Biochemist: The target is a HEPN domain-containing protein from Bacteroidota, possibly a single domain of it: MKNIMNQKDMTKHFALLEEVEASSKLIKLGFGEIQNISLSNNFHFLPFQLLSQGFERFMKSYICLAYQNENNQYPTFKYLKNLGHDLESLLSEILDNYYYDFKRPQYNYDIGFLKNDVDLKELLYIISEFGKKSRLDILDKVST

The starting minibinder is: NEEYRAILRVFFRTLAKVVLVLLRQMAELSSDDHEELQEKAREAASDFQEALDEKEKELEEAMD

Predicted structure:
């Protein structure tokens, strides 16, 4: 039925499925936690950490799939690491190199939103900056 | 209050749209190669849309 891929590619395929699921769960958890933010709440970092990690892993999972679709092989770890952690840069990489309209007008409308929406740009910037700040704080504590 | 809830709606709608668009793209990219990946992408999109709809309903009910 579907065994046109060798065993090595099937293993990578299943790893990609798990990553999509895990990153989606992190994003859902981040959405849940953002509702708990208040002026008296001490845990302002949690929702942004969940969203930052979730979106980064999700966008890299998308790039893995699209890369494999174009190149008939998965990208290297080095390629994925070199994409970095900045959510706006990752989205730009997707939109510039891996986004397809599939000859459907809806995808052309959607790319306009993804490229130009001011609220989206601001939100991704905020989430990305919180994620970078949290990682730097951890490195400072460990680097003694 | 009502301004805070409006901000949350924009936040949820805007970020969720990114996830949904890219999940649908994943399903399209997978359609010819592997049915399991396509099915998983569609299931994830459905689950995410359902969770988003539930959160939007909760925000509307909080408005009284």
């Amino acid at each position: 039925m579907k065994n046109i891929m060798n065993q090595k590619d099937m293993t990578k395929h299943f790893a990609l499925l798990e990553e999509v699921e895990a990153s989606s769960k992190l994003i859902k958890l981040g959405f849940g936690e953002i509702q708990n933010i208040s002026l008296s709440n001490n845990f302002h970092f949690l929702p942004f950490q969940l969203l930052s990690q979730g979106f980064e892993r999700f966008m890299k999972s998308y790039i893995c799939l699209a890369y494999q679709n174009e190149n008939n092989q998965y990208p290297t770890f080095k390629y994925l690491k070199n994409l970095g952690h900045d959510l706006e840069s990752l989205l730009s990489e997707i939109l510039d190199n891996y986004y397809y309209d599939f000859k459907r007008p809806q995808y052309n409308y959607d790319i306009g939103f993804l490229k130009n929406d001011v609220d989206l740009k601001e939100l991704l910037y905020i989430i990305s900056e919180f994620g970078k700040k949290s990682r730097l704080d951890i490195l400072d504590k460990v680097s003694t | 209050n009502e301004e805070y809830r409006a901000i949350l709606r924009v936040f949820f709608r805007t970020l969720a749209k990114v996830v949904l668009v890219l999940l649908r793209q994943m399903a399209e990219l997978s359609s010819d190669d592997h049915e399991e990946l396509q099915e998983k992408a569609r299931e994830a999109a459905s689950d995410f849309q359902e969770a988003l709809d539930e959160k939007e309903k909760e925000l509307e009910e909080a408005m009284d």

Structural biologist: All structures and effects here come from computation, not from experiment.

Biochemist: What does Q25Y do in the binder's first helix?

Structural biologist: It brings a large predicted loss. Gln25 hydrogen bonds to the target's Tyr62 and the backbone of Tyr100, amid Tyr99, Phe102 and Tyr107. With tyrosine, no reliable binding arrangement emerges. The ring probably cannot fit there or reproduce those bonds.

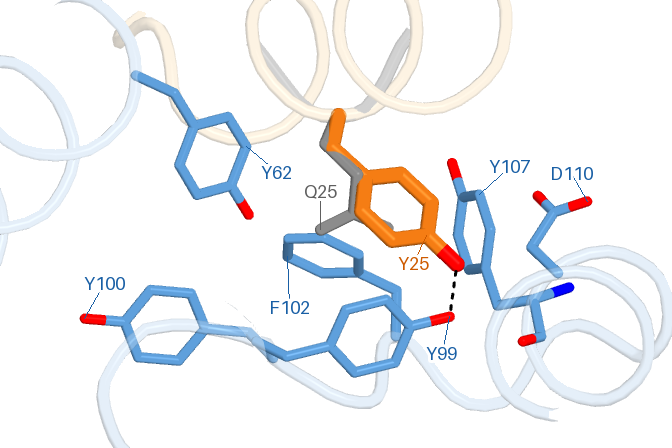
Q25Y near target Tyr62, Tyr100 and Phe102, with the old side chain gray, the new one orange and target residues blue. These views use one predicted model apiece and draw its polar contacts as dashes; only those that persist from model to model count as bonds in the text.

Biochemist: And K17R+E36D, one mutation in each helix?

Structural biologist: The pair is predicted to be beneficial and becomes the best design so far. Arg17 keeps lysine's salt bridge to target Asp110 and its contact with Phe113. Glu36 only grazes the target, whereas Asp36 hydrogen bonds to its His13 and meets Leu17. That bond may help, but this step cannot separate the mutations.

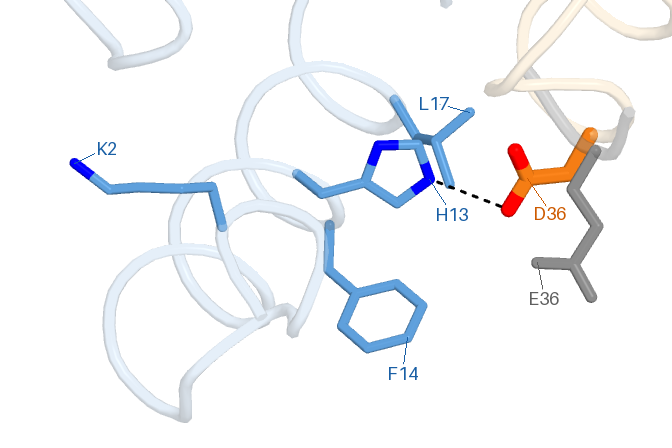
E36D beside target His13, Phe14 and Leu17.

Biochemist: What about Q25A?

Structural biologist: It scores below the best design so far. Alanine still touches target Tyr62 and Phe102 but loses glutamine's hydrogen bonds. Since a small side chain also costs something, the site seems to need glutamine's reach and polar tip.

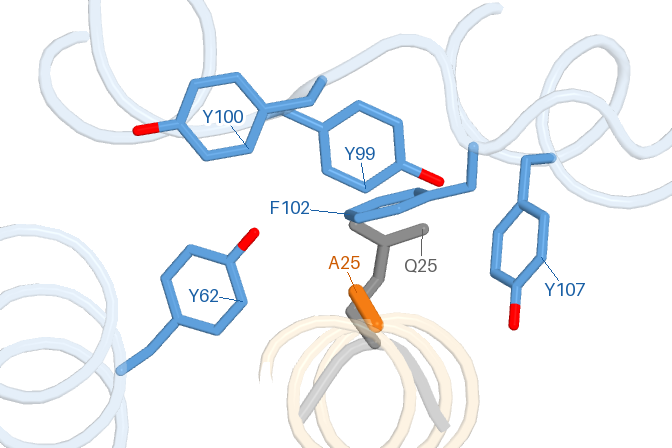
Q25A near target Tyr62, Tyr100 and Phe102.

Biochemist: How does H34D fare, in the binder's loop?

Structural biologist: It is predicted to bind worse. His34 rests against target His13. Aspartate hydrogen bonds to that residue instead, while the binder's Asp36 loses its own bond to it. The neighboring carboxylates may compete for one partner.

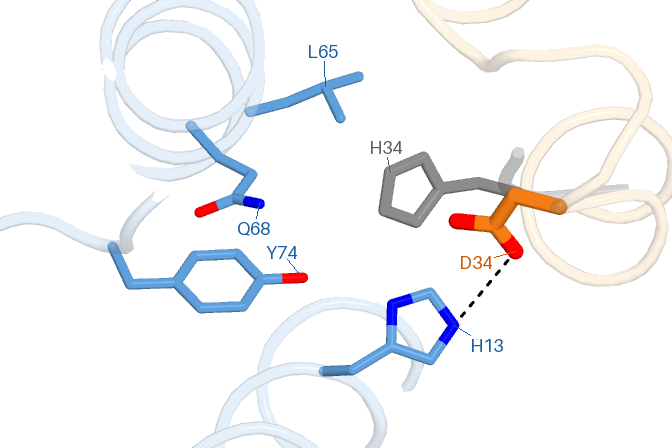
H34D near target His13, Leu65 and Gln68.

Biochemist: Back in the first helix, T14H?

Structural biologist: That is predicted to be neutral, so Thr14 stays. Histidine keeps threonine's contacts with target Phe113, Asp119, Leu120 and Leu123 and adds a hydrogen bond to Asp117. The binder's Val18 loses touch with Phe113, which may offset the bond.

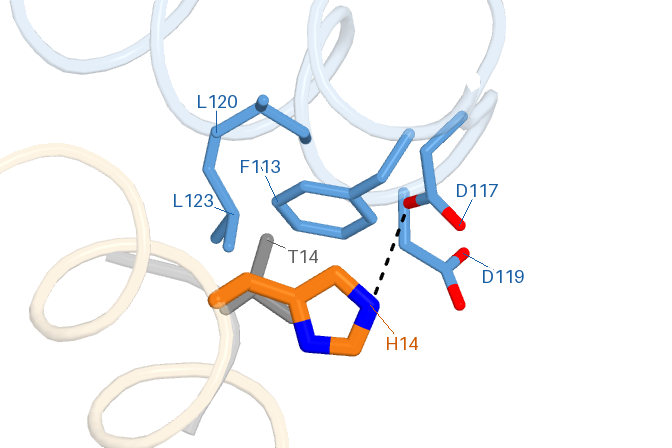
T14H among target Phe113, Asp117, Asp119, Leu120 and Leu123.

Biochemist: What comes of L29I+A44L+K55L?

Structural biologist: A predicted gain, and all three carry forward. Late in the first helix, Ile29 keeps most of leucine's contacts, trading target Ala66 for Asn69. In the second, Ala44 hardly reaches target Ser24, while Leu44 lies against Val20, Glu21 and Ser24. Leu55 gives up lysine's hydrogen bond to target Gln35 but adds contact with Phe31. More buried nonpolar surface is a plausible reason, though no single mutation can take the credit.

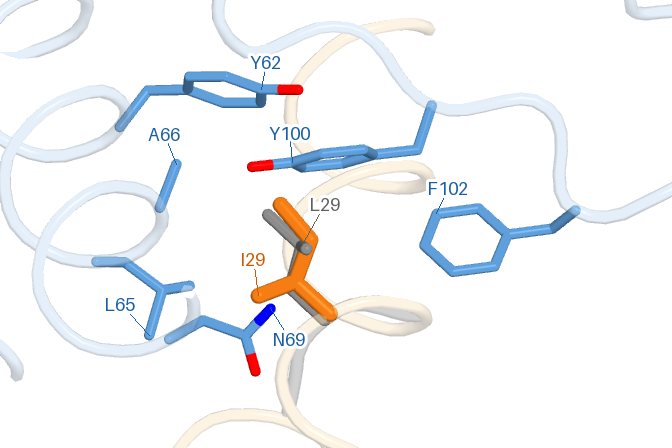
L29I beside target Tyr62, Leu65, Ala66 and Asn69.

Biochemist: On that background, M26Y+D36I+E58S?

Structural biologist: These are predicted to be strongly deleterious. In the first helix, Tyr26 keeps methionine's contacts with target Val20, Tyr62 and Leu65 but loses Phe58. In the second, Ile36 swaps the hydrogen bond to target His13 for contact with Leu17, and Ser58 lacks glutamate's bond to Gln35. Both the lost bonds and the rigid ring could contribute.

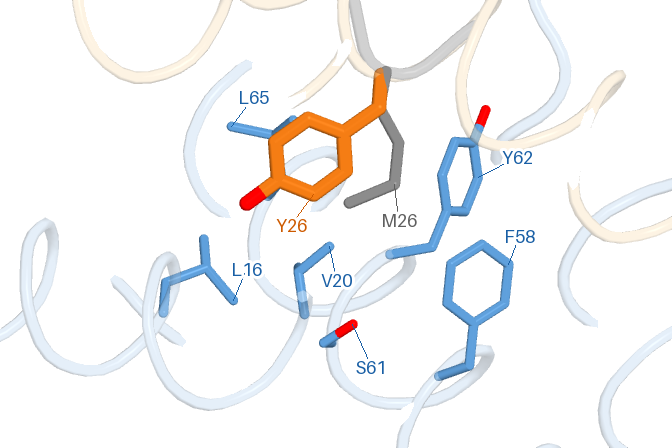
M26Y among target Val20, Phe58, Tyr62 and Leu65.

Biochemist: What happens with L22Q+F48E?

Structural biologist: The variant scores far below the best design so far, and its placement is too uncertain to read contacts from. Leu22, in the first helix, normally nestles against target Phe58, Tyr62 and Ile94. Phe48, in the second, covers target Ile27, Lys28 and Phe31. Polar groups are probably costly to bury on these largely greasy patches, though either mutation could dominate.

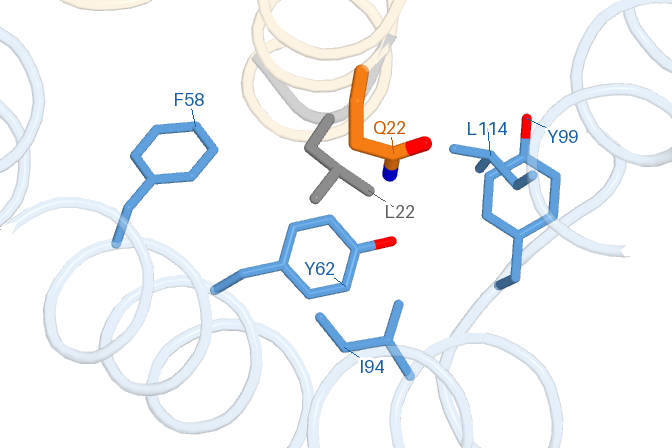
L22Q, laid onto the earlier design's pose, near target Phe58, Tyr62 and Ile94.

Biochemist: And L22M alone?

Structural biologist: The prediction is essentially unchanged, and Leu22 stays. Methionine keeps leucine's partners and also reaches target Met59. The pocket apparently accepts another flexible hydrophobic residue without rewarding the extra length.

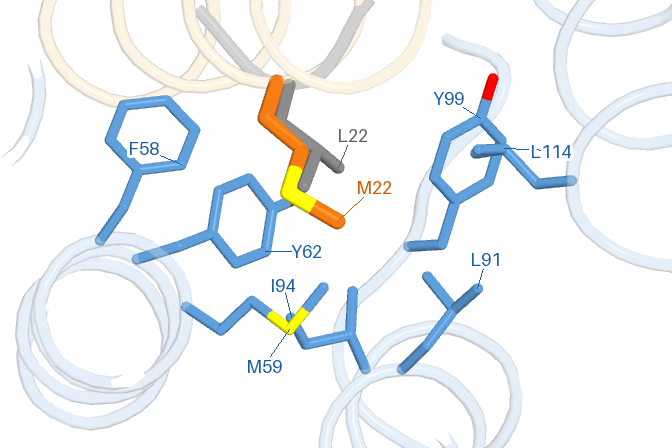
L22M among target Phe58, Met59, Tyr62 and Ile94.

Biochemist: How about L15K+V19F, both in the first helix?

Structural biologist: That gives a predicted loss. Leu15 sits among target Phe31, Phe55, Leu123 and Ile127. Lysine leaves most of them and forms a salt bridge with Asp117. Phe19 keeps valine's contacts with target Ile27, Phe55 and Phe58 and adds Ser24, while the binder's Phe11 loses Phe31 and Ile34. The helix seems to shift, perhaps to keep the charge unburied or to fit the ring.

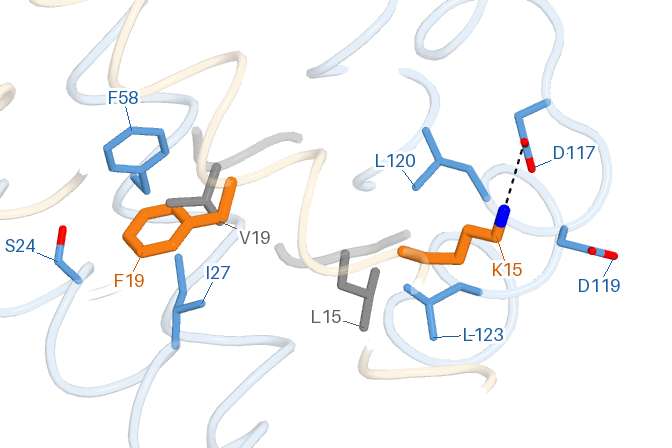
L15K+V19F with target Ile27, Phe58, Asp117 and Leu123.

Biochemist: What does Q25W+L37T do?

Structural biologist: It is predicted to bind much worse, and the binder sits differently. Trp25 ends up against target Phe31 and Gln35, away from glutamine's hydrogen-bond partners. In the second helix, Leu37 touches target Leu16, Leu17 and Leu65, but threonine holds no lasting contact. This fits the earlier trouble with a ring at position 25, although threonine may share the blame.

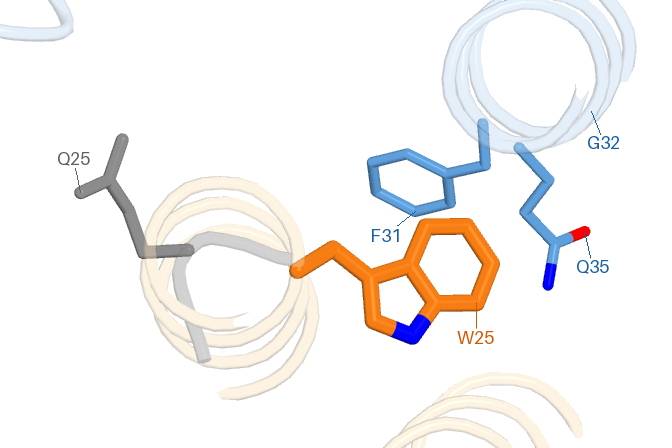
Q25W, with the old binder laid onto the new pose, near target Phe31, Gly32 and Gln35.

Biochemist: And L15K+E58P?

Structural biologist: The combination is predicted to be deleterious. Neither new residue keeps a stable contact, so Leu15's hydrophobic packing and Glu58's hydrogen bond to target Gln35 both disappear. Proline may also disturb the second helix. Both Lys15 variants suggest that charge suits this site poorly, but neither isolates it.

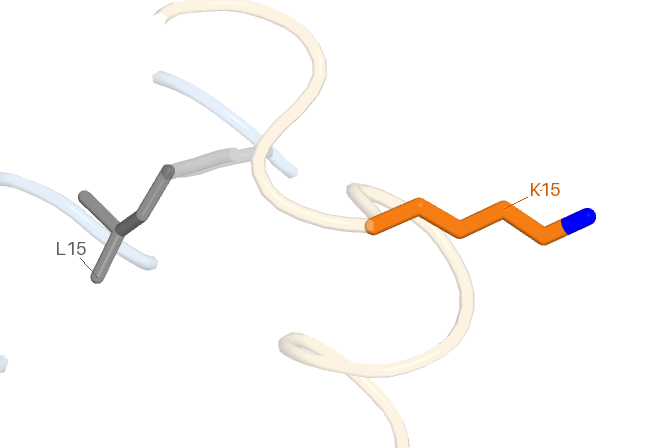
L15K, with the old binder laid onto the new pose and no target residue close enough to draw.

Biochemist: What about L15F+L55F?

Structural biologist: It scores below the best design so far. Phe15 keeps leucine's partners and adds target Leu120 and Leu124, while Phe55 on the binder retains target Gln35 but loses Phe31. Several other first-helix contacts drop out, so the larger rings may nudge the binder out of its fit.

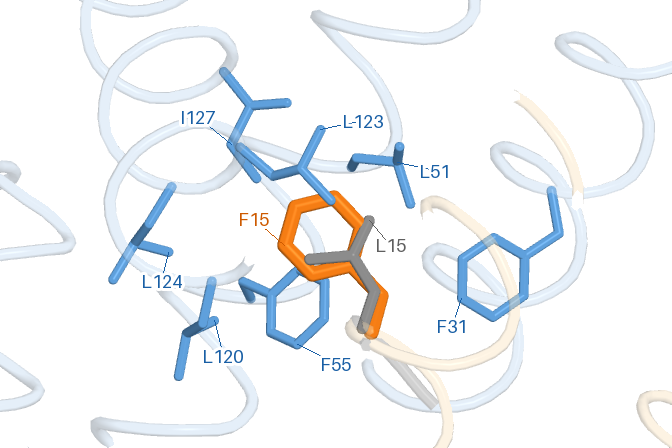
L15F among target Phe31, Phe55, Leu120, Leu123, Leu124 and Ile127.

Biochemist: Earlier in the first helix, F11L?

Structural biologist: No real change is predicted, and Phe11 is kept. Leucine holds on to target Ile34 and Leu123 while losing Phe31 and Leu51. The ring's extra reach seems dispensable.

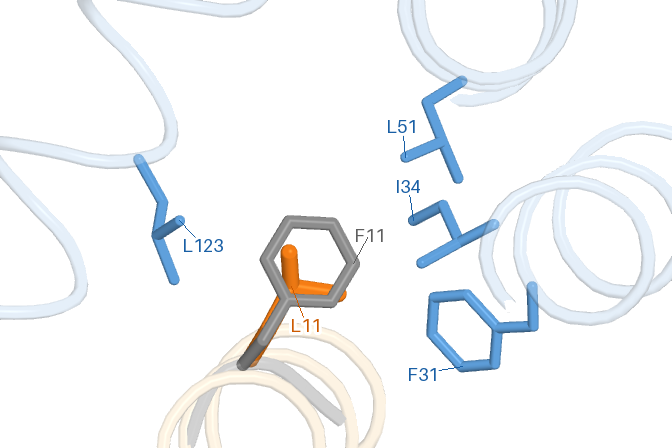
F11L near target Phe31, Ile34, Leu51 and Leu123.

Biochemist: What is the effect of D36A?

Structural biologist: A predicted loss. Alanine only brushes target His13 and cannot make aspartate's hydrogen bond. With just one mutation here, the case that this bond matters is stronger.

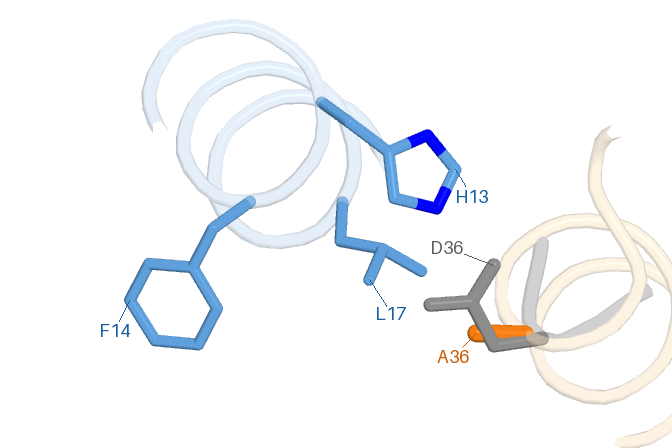
D36A beside target His13, Phe14 and Leu17.

Biochemist: And D36E, restoring the original residue?

Structural biologist: It scores level with the best design so far, which keeps Asp36. In this background glutamate also hydrogen bonds to target His13, so either carboxylate seems to serve. That cautions against crediting the K17R+E36D gain to aspartate alone.

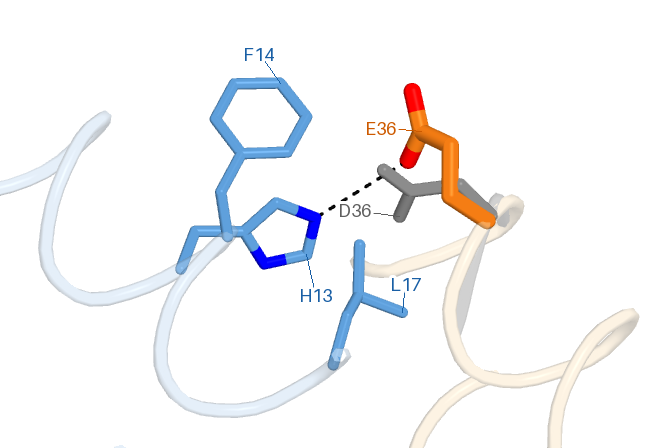
D36E beside target His13, Phe14 and Leu17.

Biochemist: How does F11M compare?

Structural biologist: It is predicted to be neutral and is not carried forward. Like leucine, methionine keeps target Ile34 and Leu123 and gives up Phe31 and Leu51. A medium-sized hydrophobic side chain appears sufficient.

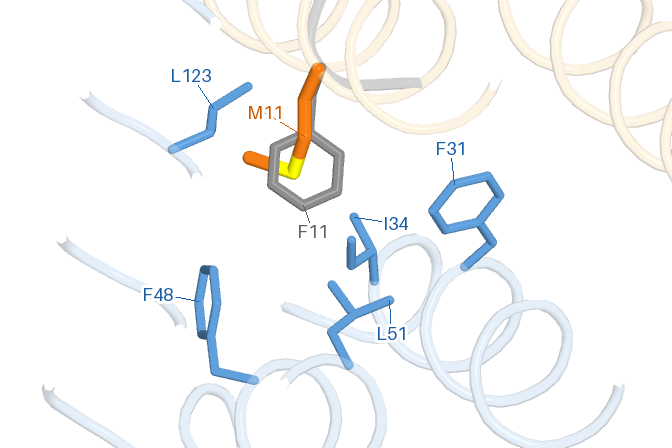
F11M near target Phe31, Ile34, Leu51 and Leu123.

Biochemist: What about L37M, early in the second helix?

Structural biologist: It is predicted to bind better and becomes the best design so far. Methionine keeps leucine's contacts with target Leu16, Leu17 and Leu65 and extends to Val20. Its longer, flexible chain probably fills this patch more fully. The binder's Gln25 and Glu28 also regain contact with target Tyr107, which may contribute.

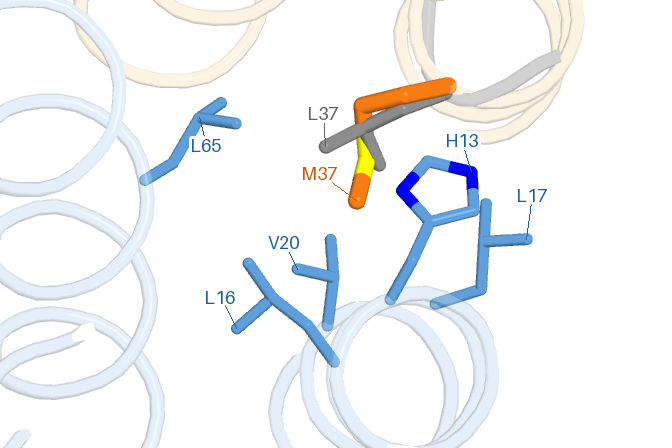
L37M among target Leu16, Leu17, Val20 and Leu65.

Biochemist: And F12Y, in the first helix?

Structural biologist: The predicted effect is negligible, so Phe12 stays. Tyrosine keeps the ring's contacts with target Phe31, Ile34 and Gln35 and adds a hydrogen bond to the backbone of Phe31. That bond may only repay the cost of taking the hydroxyl out of water.

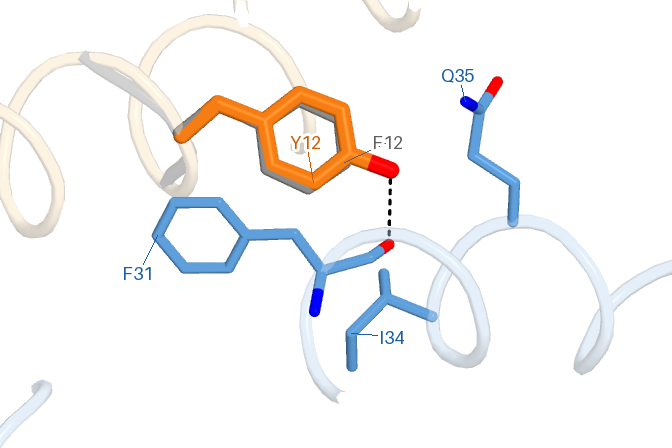
F12Y beside target Phe31, Ile34 and Gln35.

Biochemist: Which design comes out best overall?

Structural biologist: The one carrying K17R+L29I+E36D+L37M+A44L+K55L. Its interface is modelled with confidence, and it is predicted to bind far better than the start: NEEYRAILRVFFRTLARVVLVLLRQMAEISSDDHEDMQEKARELASDFQEALDELEKELEEAMD

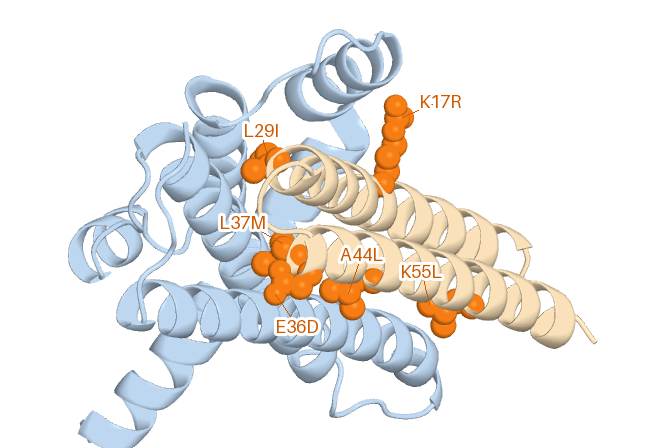
The final complex, with the target pale blue, the binder pale orange and side chains that differ from the start as orange spheres.

Biochemist: So what does this target want from a binder?

Structural biologist: The predictions favor a hydrophobic face on the first helix, with binder positions 11, 12, 15, 19, 22 and 26 covering the surface around target Phe31, Phe55, Phe58, Tyr62 and Leu123. Position 11 accepts phenylalanine, leucine or methionine, 12 phenylalanine or tyrosine, and 22 leucine or methionine. On the second helix they favor methionine at 37, with Phe48 retained. Leu44 and Leu55 are supported only as a group with Ile29.

The favored polar anchors are Gln25, bonding to target Tyr62 and the Tyr100 backbone, and a carboxylate at binder position 36 for target His13. A positive residue at binder position 17 pairs with target Asp110 in both the starting and final designs.

The predictions argue against replacing Gln25 with a ring or alanine, stripping the carboxylate from 36, or adding another at 34. Less certainly, because these mutations come in combinations, they disfavor polar or charged residues at 15, 22, 37 and 48 and new aromatic rings at 15, 19, 26 and 55. An extra contact or hydrogen bond alone often brings no predicted gain.